# Recognising a mixed polar and apolar surface with a nanobody

A surface that mixes charges, exposed backbone and apolar patches sets a binder two tasks at once: to cover the hydrocarbon, and to replace the water stripped from polar groups. The site considered here, on subunit B of the Na(+)-translocating NADH-quinone reductase from Paraglaciecola, poses this problem where loops, strands and helices meet.

Target sequence: MFTYELQSVTTQKPDIEVVTVESHEMSLYILRLTIASRKGVVFDKQTKRPAVFRSTEHIREVLSECNVAYAELIHLSPYDEMIGNGKSERAMVLPLFI

Starting nanobody: QVQLVESGGALVQPGGSLRLSCAASGFISSTDFMSWYRQAPGKEREWVAAISGRTGSTSYEDSVKGRFTISRDDARNTVYLQMNSLKPEDTAVYYCARTRNPLFGGDIYWGQGTQVTVSS

A model of the two together, with the target as the first chain:
């Protein structure tokens, strides 16, 4: 699995083909980026875990200086999240802009 | 102000191929993404593919991967979409777009569209 370190993204400001925001219960968001055709999760070096965002507004600010082609929001159901099930259909994939 | 003009839309049979072109009337920044979107009747416009002007990296919506290829000729200020193995569900008006960062609800510049019809 490929990863992108959060501070490297904000410093290097890469061109991003796809921003994928994964929405979980309790306003918890995980950020995945497709850069140079490689999809990866945004990772926090200090915690050694995926970076957790508490709002989509924070994600927009972090990526505000990046060139982005497309953005989407994926809603995961509480049932899928609770049981860790990859077999259930995803709740929804929506464009994350007007 | 950049104007985008799509061309190449036609009626084709399932399994056929078609190449769309998008001509720009002004400078296309080498840092901008150029994208193709499509809109079927009664549906919302959906993203199809994008190409970075700076890196040449490409990305595709899942349903078109392996069948469609986006390319860019900066010397001619033109973006192409090669469509192979066309299916009836590919029927739509195809729009060229110039995007920088849609996360802020802006910086998407649209062409006027070209009709692609895949007959059953």
């Amino acid at each position: 699995m490929f990863t992108y370190e959060l501070q490297s993204v904000t410093t290097q400001k890469p061109d991003i083909e796809v921003v994928t925001v994964e929405s979980h219960e309790m306003s918890l968001y995980i950020l995945r980026l497709t850069i140079a055709s490689r999809k990866g999760v945004v990772f926090d070096k200090q915690t050694k875990r995926p970076a957790v965002f508490r709002s989509t507004e924070h994600i927009r600010e972090v990526l505000s200086e990046c060139n982005v082609a497309y953005a989407e929001l994926i809603h995961l159901s509480p049932y899928d999240e609770m049981i860790g099930n990859g077999k259930s259909e995803r709740a929804m994939v929506l464009p994350l802009f007007i | 102000q950049v104007q985008l003009v799509e061309s190449g839309g036609a009626l084709v049979q399932p399994g056929g191929s078609l190449r769309l072109s998008c001509a720009a009337s002004g400078f296309i920044s080498s840092t901008d993404f150029m994208s193709w979107y499509r809109q079927a009747p009664g549906k919302e416009r959906e993203w199809v593919a994008a190409i970075s002007g700076r890196t040449g990296s490409t990305s595709y919506e899942d349903s078109v991967k392996g069948r469609f290829t986006i390319s860019r000729d900066d010397a001619r200020n033109t973006v192409y979409l090669q469509m192979n193995s066309l299916k009836p569900e590919d029927t739509a008006v195809y729009y060229c777009a110039r995007t920088r960062n849609p996360l802020f609800g802006g910086d998407i510049y649209w062409g006027q569209g070209t009709q692609v019809t895949v007959s059953s």

All structures and effects on binding are a prediction model's estimates, presumably reasonable but not measured. Numbering is sequential along each chain and follows no antibody scheme.

At the start, the binder's CDR1 lies against the target's Asp15–Glu17 and Asn67–Ala69 stretches. CDR2 meets the target's acidic Asp15 and Glu17, while CDR3 runs along target residues from Arg60 to Ala71 and reaches Phe97.

## 1. Tryptophan in place of Pro102

Applied to the starting design, tryptophan in place of Pro102 is predicted to disfavor binding. This CDR3 proline rests on the target's Val68, Ala69 and Phe97, whereas the candidate has no reliable placement. The indole is probably too large for the space, and proline stays.

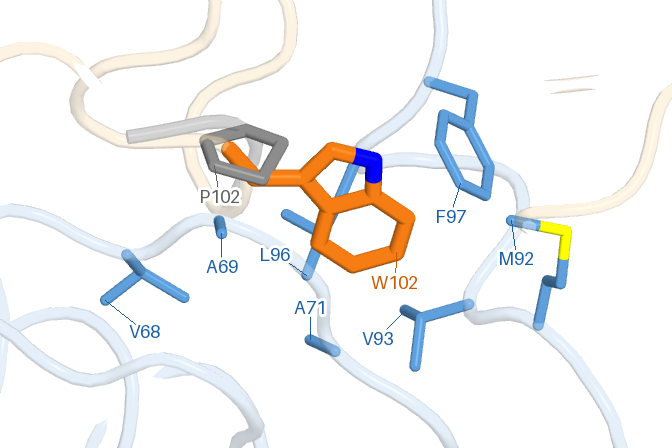
Tryptophan (orange) in place of Pro102 (gray), with target residues including Val68, Ala69 and Phe97 (blue). These views use one predicted model apiece and draw its polar contacts as dashes; the description keeps to bonds found in a majority of the models.

## 2. Leucine in place of Asn101

The computed effect of leucine in place of Asn101 is strongly detrimental. In CDR3, asparagine hydrogen-bonds to the target backbone at Leu63 and Cys66 and leans on Val68. Leucine is similar in size but cannot make those bonds, which may explain why no dependable pose emerges. The edit is dropped.

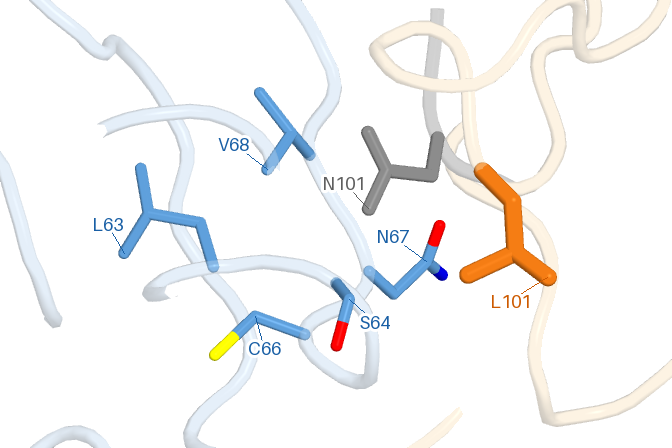
Leucine in place of Asn101, beside the target's Leu63, Cys66 and Val68.

## 3. Leucine in place of Ser57

With leucine in place of Ser57, predicted binding is greatly diminished. The CDR2 serine sits against the target's Ala36, and the candidate cannot be placed with confidence. A larger, apolar group may crowd this spot, so serine remains.

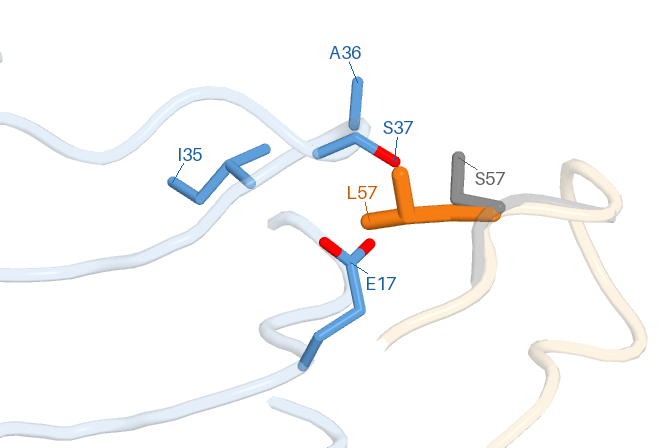
Leucine in place of Ser57, laid onto the earlier pose near the target's Glu17, Ala36 and Ser37.

## 4. Tryptophan in place of Arg100

Tryptophan in place of Arg100 is expected to render the binder far less potent. This CDR3 arginine pairs its backbone with that of the target's Val68. Tryptophan could in principle do likewise, so that contact alone does not explain why the candidate lacks a convincing pose. Arginine is kept.

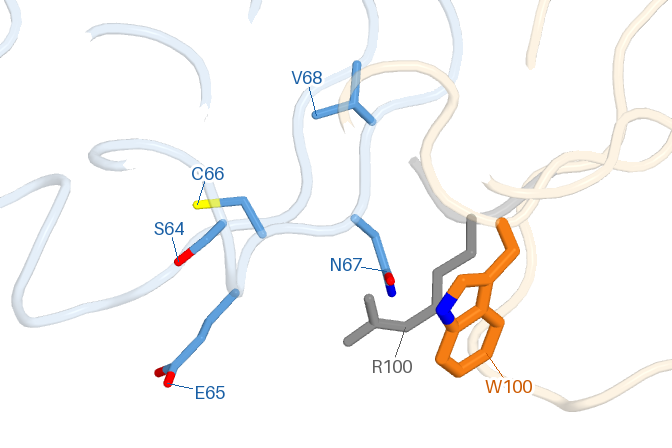
Tryptophan in place of Arg100, along the target's Ser64 to Val68.

## 5. Serine in place of Phe104

Serine in place of Phe104 is binding-neutral in the prediction. The CDR3 ring lies on the target's Arg60 and Ser64, while serine only grazes Ser64. Aromatic packing on these polar residues apparently contributes little. With nothing gained, phenylalanine stays.

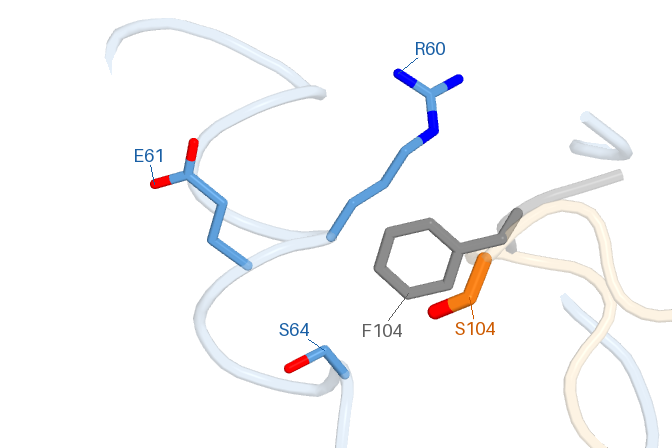
Serine in place of Phe104, facing the target's Arg60, Glu61 and Ser64.

## 6. Phenylalanine in place of Asn101

The modelled effect of phenylalanine in place of Asn101 is severely unfavorable. The ring cannot reproduce the amide's bonds to the target backbone at Leu63 and Cys66, and the complex becomes uncertain. Extra apolar surface seems a poor substitute, and the edit is discarded.

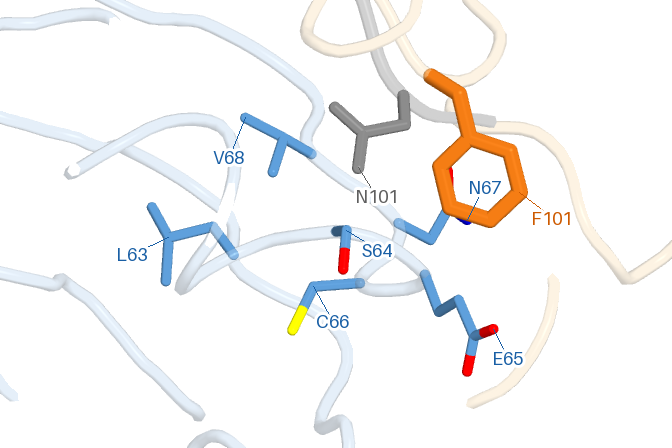
Phenylalanine in place of Asn101, beside the target's Leu63 to Val68.

## 7. Glutamate in place of Asp32

With glutamate in place of Asp32, predicted binding is preserved. Either acid at this CDR1 position merely brushes the target's Asn67, so the longer side chain finds no new partner. The starting design remains the best design so far.

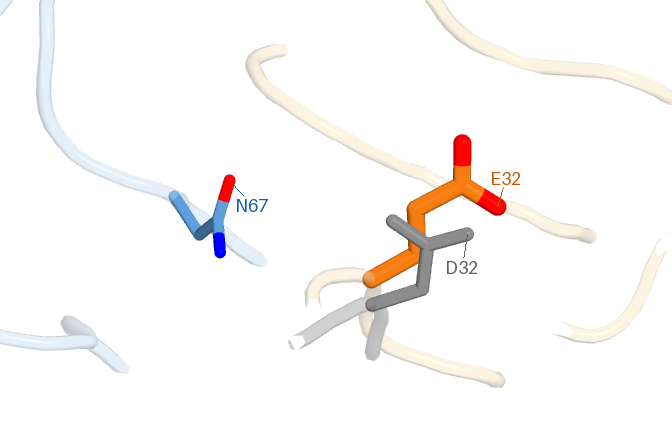
Glutamate in place of Asp32, near the target's Asn67.

## 8. Asparagine in place of Phe33

Asparagine in place of Phe33 makes the binder much less potent in the model. The CDR1 ring bridges the target's Asp15–Glu17 and Asn67–Ala69 stretches. A small amide presumably cannot cover both, and the candidate finds no trustworthy pose. Phenylalanine is retained.

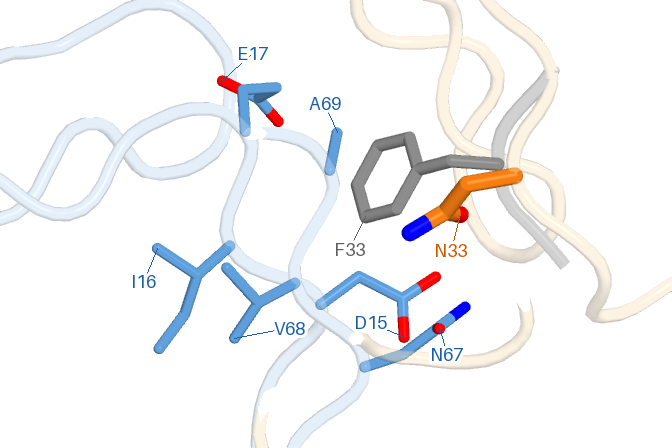
Asparagine in place of Phe33, laid onto the earlier pose by the target's Asp15–Glu17 and Asn67–Ala69.

## 9. Tryptophan in place of Asn101

Tryptophan in place of Asn101 is predicted to disfavor binding heavily. Asparagine's bonds to the target's Leu63 and Cys66 give way to an ill-defined complex. Indole can donate a hydrogen bond, but probably not with the geometry of a compact amide. Asparagine stays.

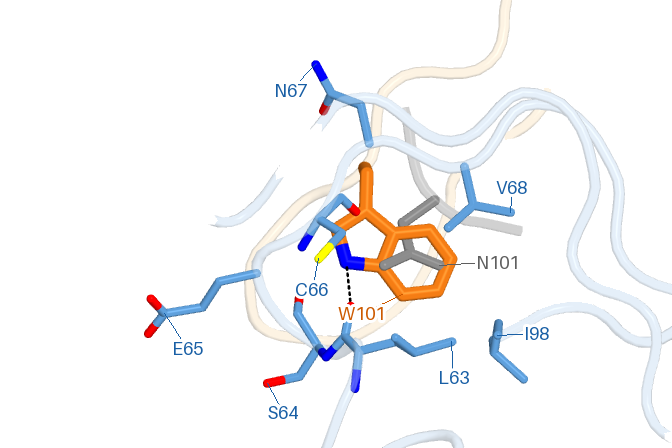
Tryptophan in place of Asn101, with the target's Leu63 to Val68 and Ile98.

## 10. Proline in place of Gly105

The computed effect of proline in place of Gly105 is favorable. Glycine scarcely reaches the target's Ile98, whereas proline packs against it. The binder's Arg100 gains a hydrogen bond to the target backbone at Ser64, although its Ser57 leaves the target's Ala36 and its Leu103 loses a bond to the target's Arg60. Proline restricts backbone rotation and may hold CDR3 in a suitable shape. The edit is carried forward.

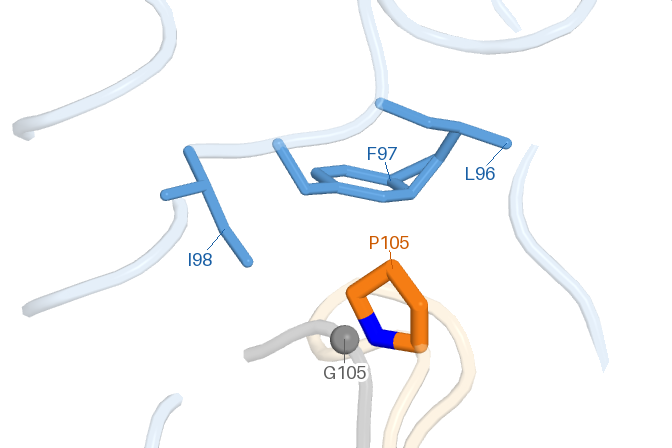
Proline in place of Gly105, beside the target's Leu96, Phe97 and Ile98.

## 11. Valine in place of Thr99

With valine in place of Thr99, predicted binding is enhanced. The contacts do not explain this: the CDR3 threonine rests on the target's Ala69, valine only skims Val68 and Ala69, and the binder's Ser59 loses its hydrogen bond to the target's Glu17. Exchanging hydroxyl for methyl might improve packing within the binder. Val99 joins Pro105 in the best design so far.

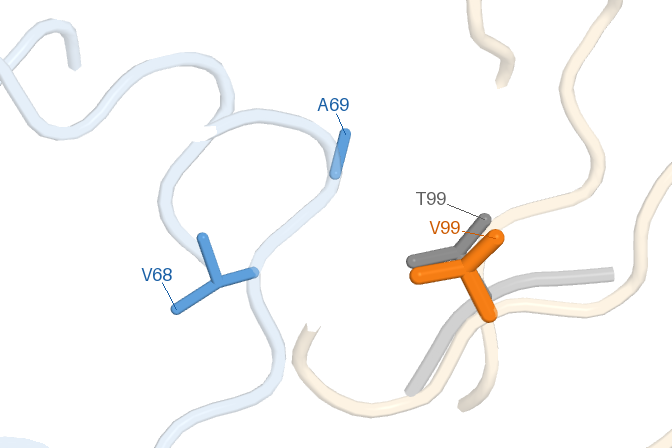
Valine in place of Thr99, near the target's Val68 and Ala69.

## 12. Tyrosine in place of Arg100

Tyrosine in place of Arg100 is expected to leave the binder far less potent. Arginine's side chain now hydrogen-bonds to the target backbone at Ser64 and Cys66. Tyrosine keeps the backbone pairing with the target's Val68 but trades those bonds for packing on Asn67. Like tryptophan, it probably cannot match a flexible, far-reaching donor. Arginine remains.

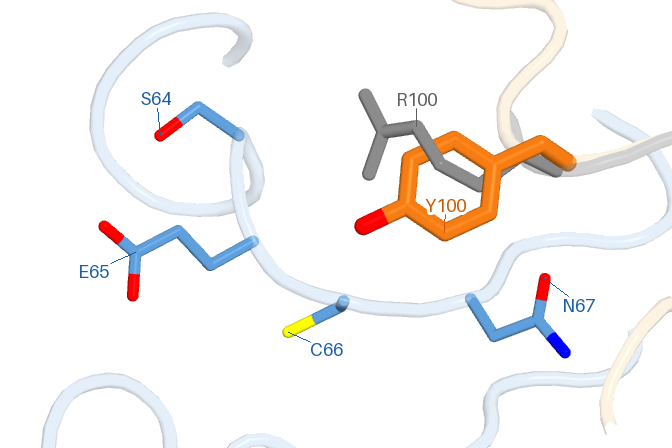
Tyrosine in place of Arg100, along the target's Ser64 to Asn67.

## 13. Phenylalanine in place of Pro105

Applied to the best design so far, phenylalanine in place of Pro105 strongly disfavors modelled binding. Proline, now resting on the target's Phe97, gives way to a ring against Pro95 and Ile98, and the binder's Asp62 gains a salt bridge to the target's Lys87. Losing proline's backbone restraint may outweigh these additions. The edit is dropped.

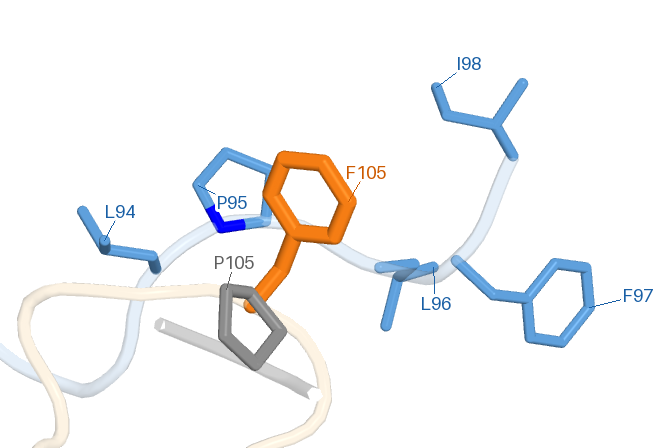
Phenylalanine in place of Pro105, beside the target's Leu94 to Ile98.

## 14. Tryptophan in place of Leu103

The predicted effect of tryptophan in place of Leu103 is highly detrimental. This CDR3 leucine lies against the target's Arg60, Leu63, Ala71 and Leu94, and its backbone bonds to Arg60. Tryptophan loses that bond and shifts toward the target's Val19 and Val68. Although CDR2 gains contacts, the binder's Arg100 loses its bonds to the target's Ser64 and Cys66, and its Asn101 releases the target's Leu63. The bulk seems to displace the loop, and leucine stays.

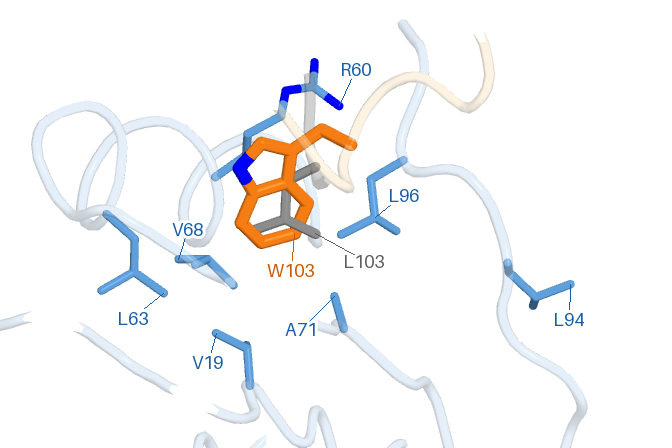
Tryptophan in place of Leu103, among the target's Val19, Arg60, Leu63, Val68 and Ala71.

## 15. Glycine in place of Pro105

With glycine in place of Pro105, computed binding is sharply diminished. The reversion gives up the target's Phe97 and finds no lasting partner. The binder's Thr58 gains a backbone bond to the target's Ser37, but its Arg100 lets go of the target's Ser64 and Cys66. This suggests that proline, which is kept, helps to position other CDR3 residues.

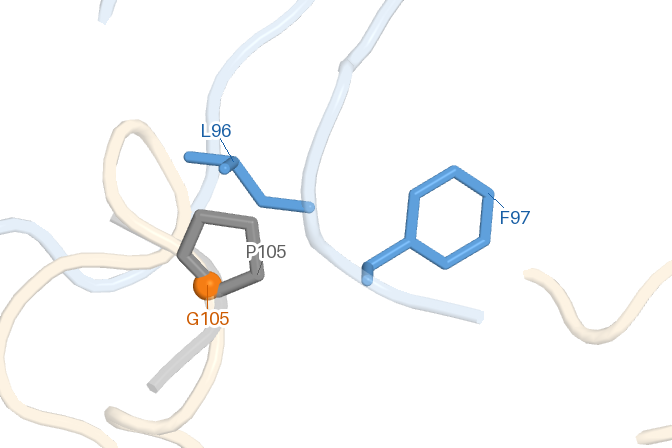
Glycine in place of Pro105, near the target's Leu96 and Phe97.

## 16. Tryptophan in place of Asn101

Tryptophan in place of Asn101, now alongside Val99 and Pro105, is predicted to render the binder far less potent. Without the amide that bonds to the target's Leu63 and Cys66, the pose is again unresolved. The edited loop appears no more tolerant of an indole, and asparagine is retained.

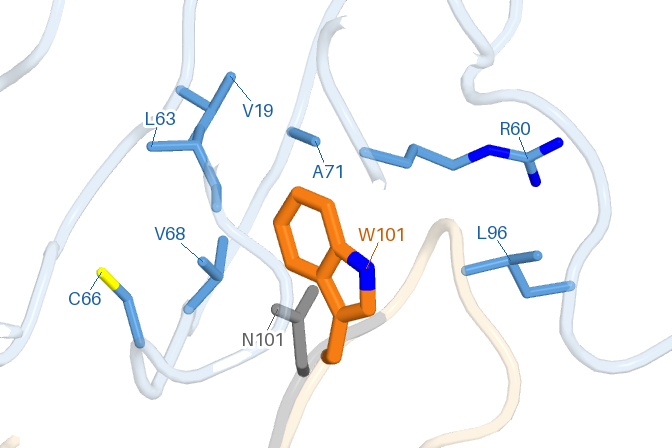
Tryptophan in place of Asn101, with the target's Arg60, Leu63, Cys66 and Val68.

## 17. Valine in place of Pro102

Valine in place of Pro102 favors binding in the model. Proline sits on the target's Val68, Ala69 and Tyr70; valine extends this packing to Ala71 and adds a backbone hydrogen bond to Val68. Proline has no backbone NH, so supplying that donor is a plausible source of the gain. Elsewhere, the binder's Leu103 leaves the target's Ala71, and its Arg54 settles against the target's Asp15. The edit is carried forward.

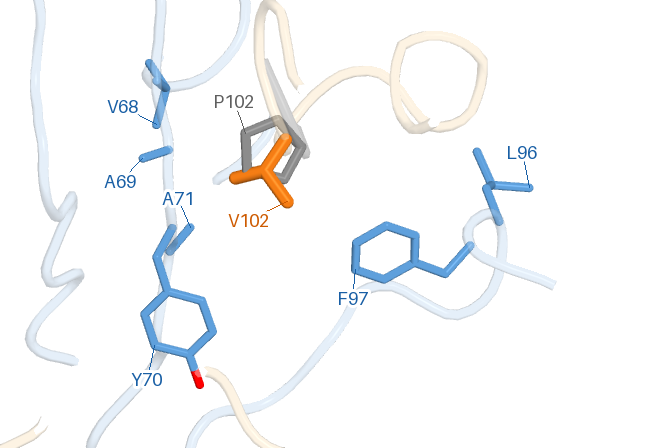
Valine in place of Pro102, against the target's Val68 to Ala71.

## 18. Valine in place of Asn101

The computed effect of valine in place of Asn101 is strongly unfavorable. Valine's side chain cannot bond to the target backbone at Leu63 and Cys66, and no credible pose results. Since valine is small, lost hydrogen bonding explains the results at this position better than bulk alone. Asparagine stays.

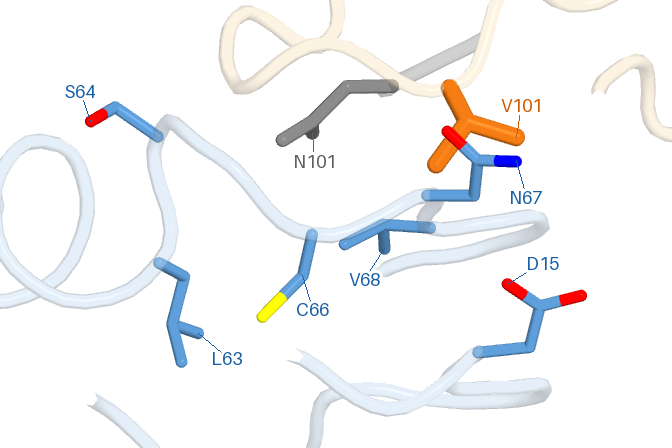
Valine in place of Asn101, laid onto the earlier pose beside the target's Leu63, Cys66 and Val68.

## 19. Leucine in place of Val102

With leucine in place of Val102, predicted binding is diminished. Leucine keeps valine's backbone bond and packing and also reaches the target's Phe97, but the binder's Ser57 loses a hydrogen bond to the target's Glu17. The longer side chain may shift how the binder sits, consistent with the size limit suggested by tryptophan. Valine remains.

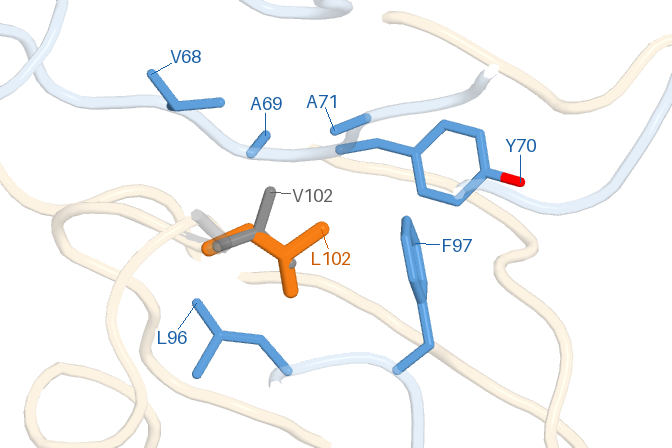
Leucine in place of Val102, with the target's Val68 to Ala71 and Phe97.

## The resulting design

The best design overall has valine in place of Thr99, valine in place of Pro102 and proline in place of Gly105. It is predicted to bind far better than the starting nanobody, and its interface is modelled with confidence.

Final sequence: QVQLVESGGALVQPGGSLRLSCAASGFISSTDFMSWYRQAPGKEREWVAAISGRTGSTSYEDSVKGRFTISRDDARNTVYLQMNSLKPEDTAVYYCARVRNVLFPGDIYWGQGTQVTVSS

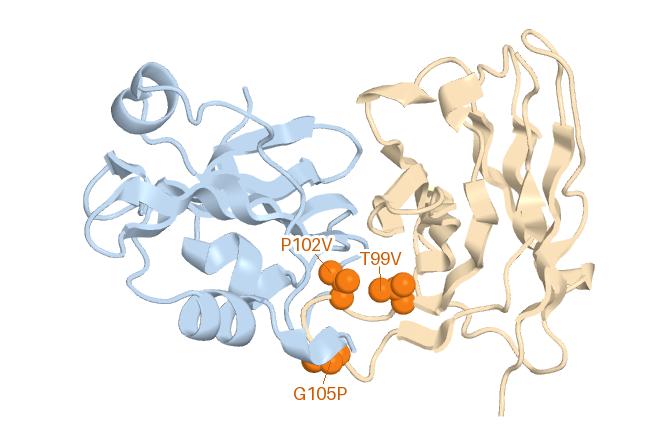
The whole final complex, with the target pale blue, the binder pale orange and the side chains that differ from the start as orange spheres.

## What this target wants from a binder

The predictions favor a CDR3 that hydrogen-bonds to the target backbone between Leu63 and Val68. The binder's Arg100 and Asn101 supply polar side chains for this, while its Arg100 and Val102 pair backbone to backbone with the target's Val68. Around them, the preferred binder residues are apolar and modest in size: valine at 99 and 102, leucine at 103, and proline at 105, probably for its restraint on the loop.

Elsewhere on the binder, the predictions favor the broad ring of Phe33 and the small, polar Ser57. Its Ser52 and Arg54 engage the target's Asp15, and its framework Trp47 covers the target's Val18 and Tyr70, though no candidate tests these positions. Binder positions 32 and 104 tolerate the edits tried.

The predictions argue against apolar or aromatic replacements for the binder's Asn101, aromatics at 100, leucine at 57, a small polar residue at 33, added bulk at 102 or 103, and glycine or phenylalanine at 105. At this site, they favor preserving hydrogen bonds to the target backbone over covering more surface.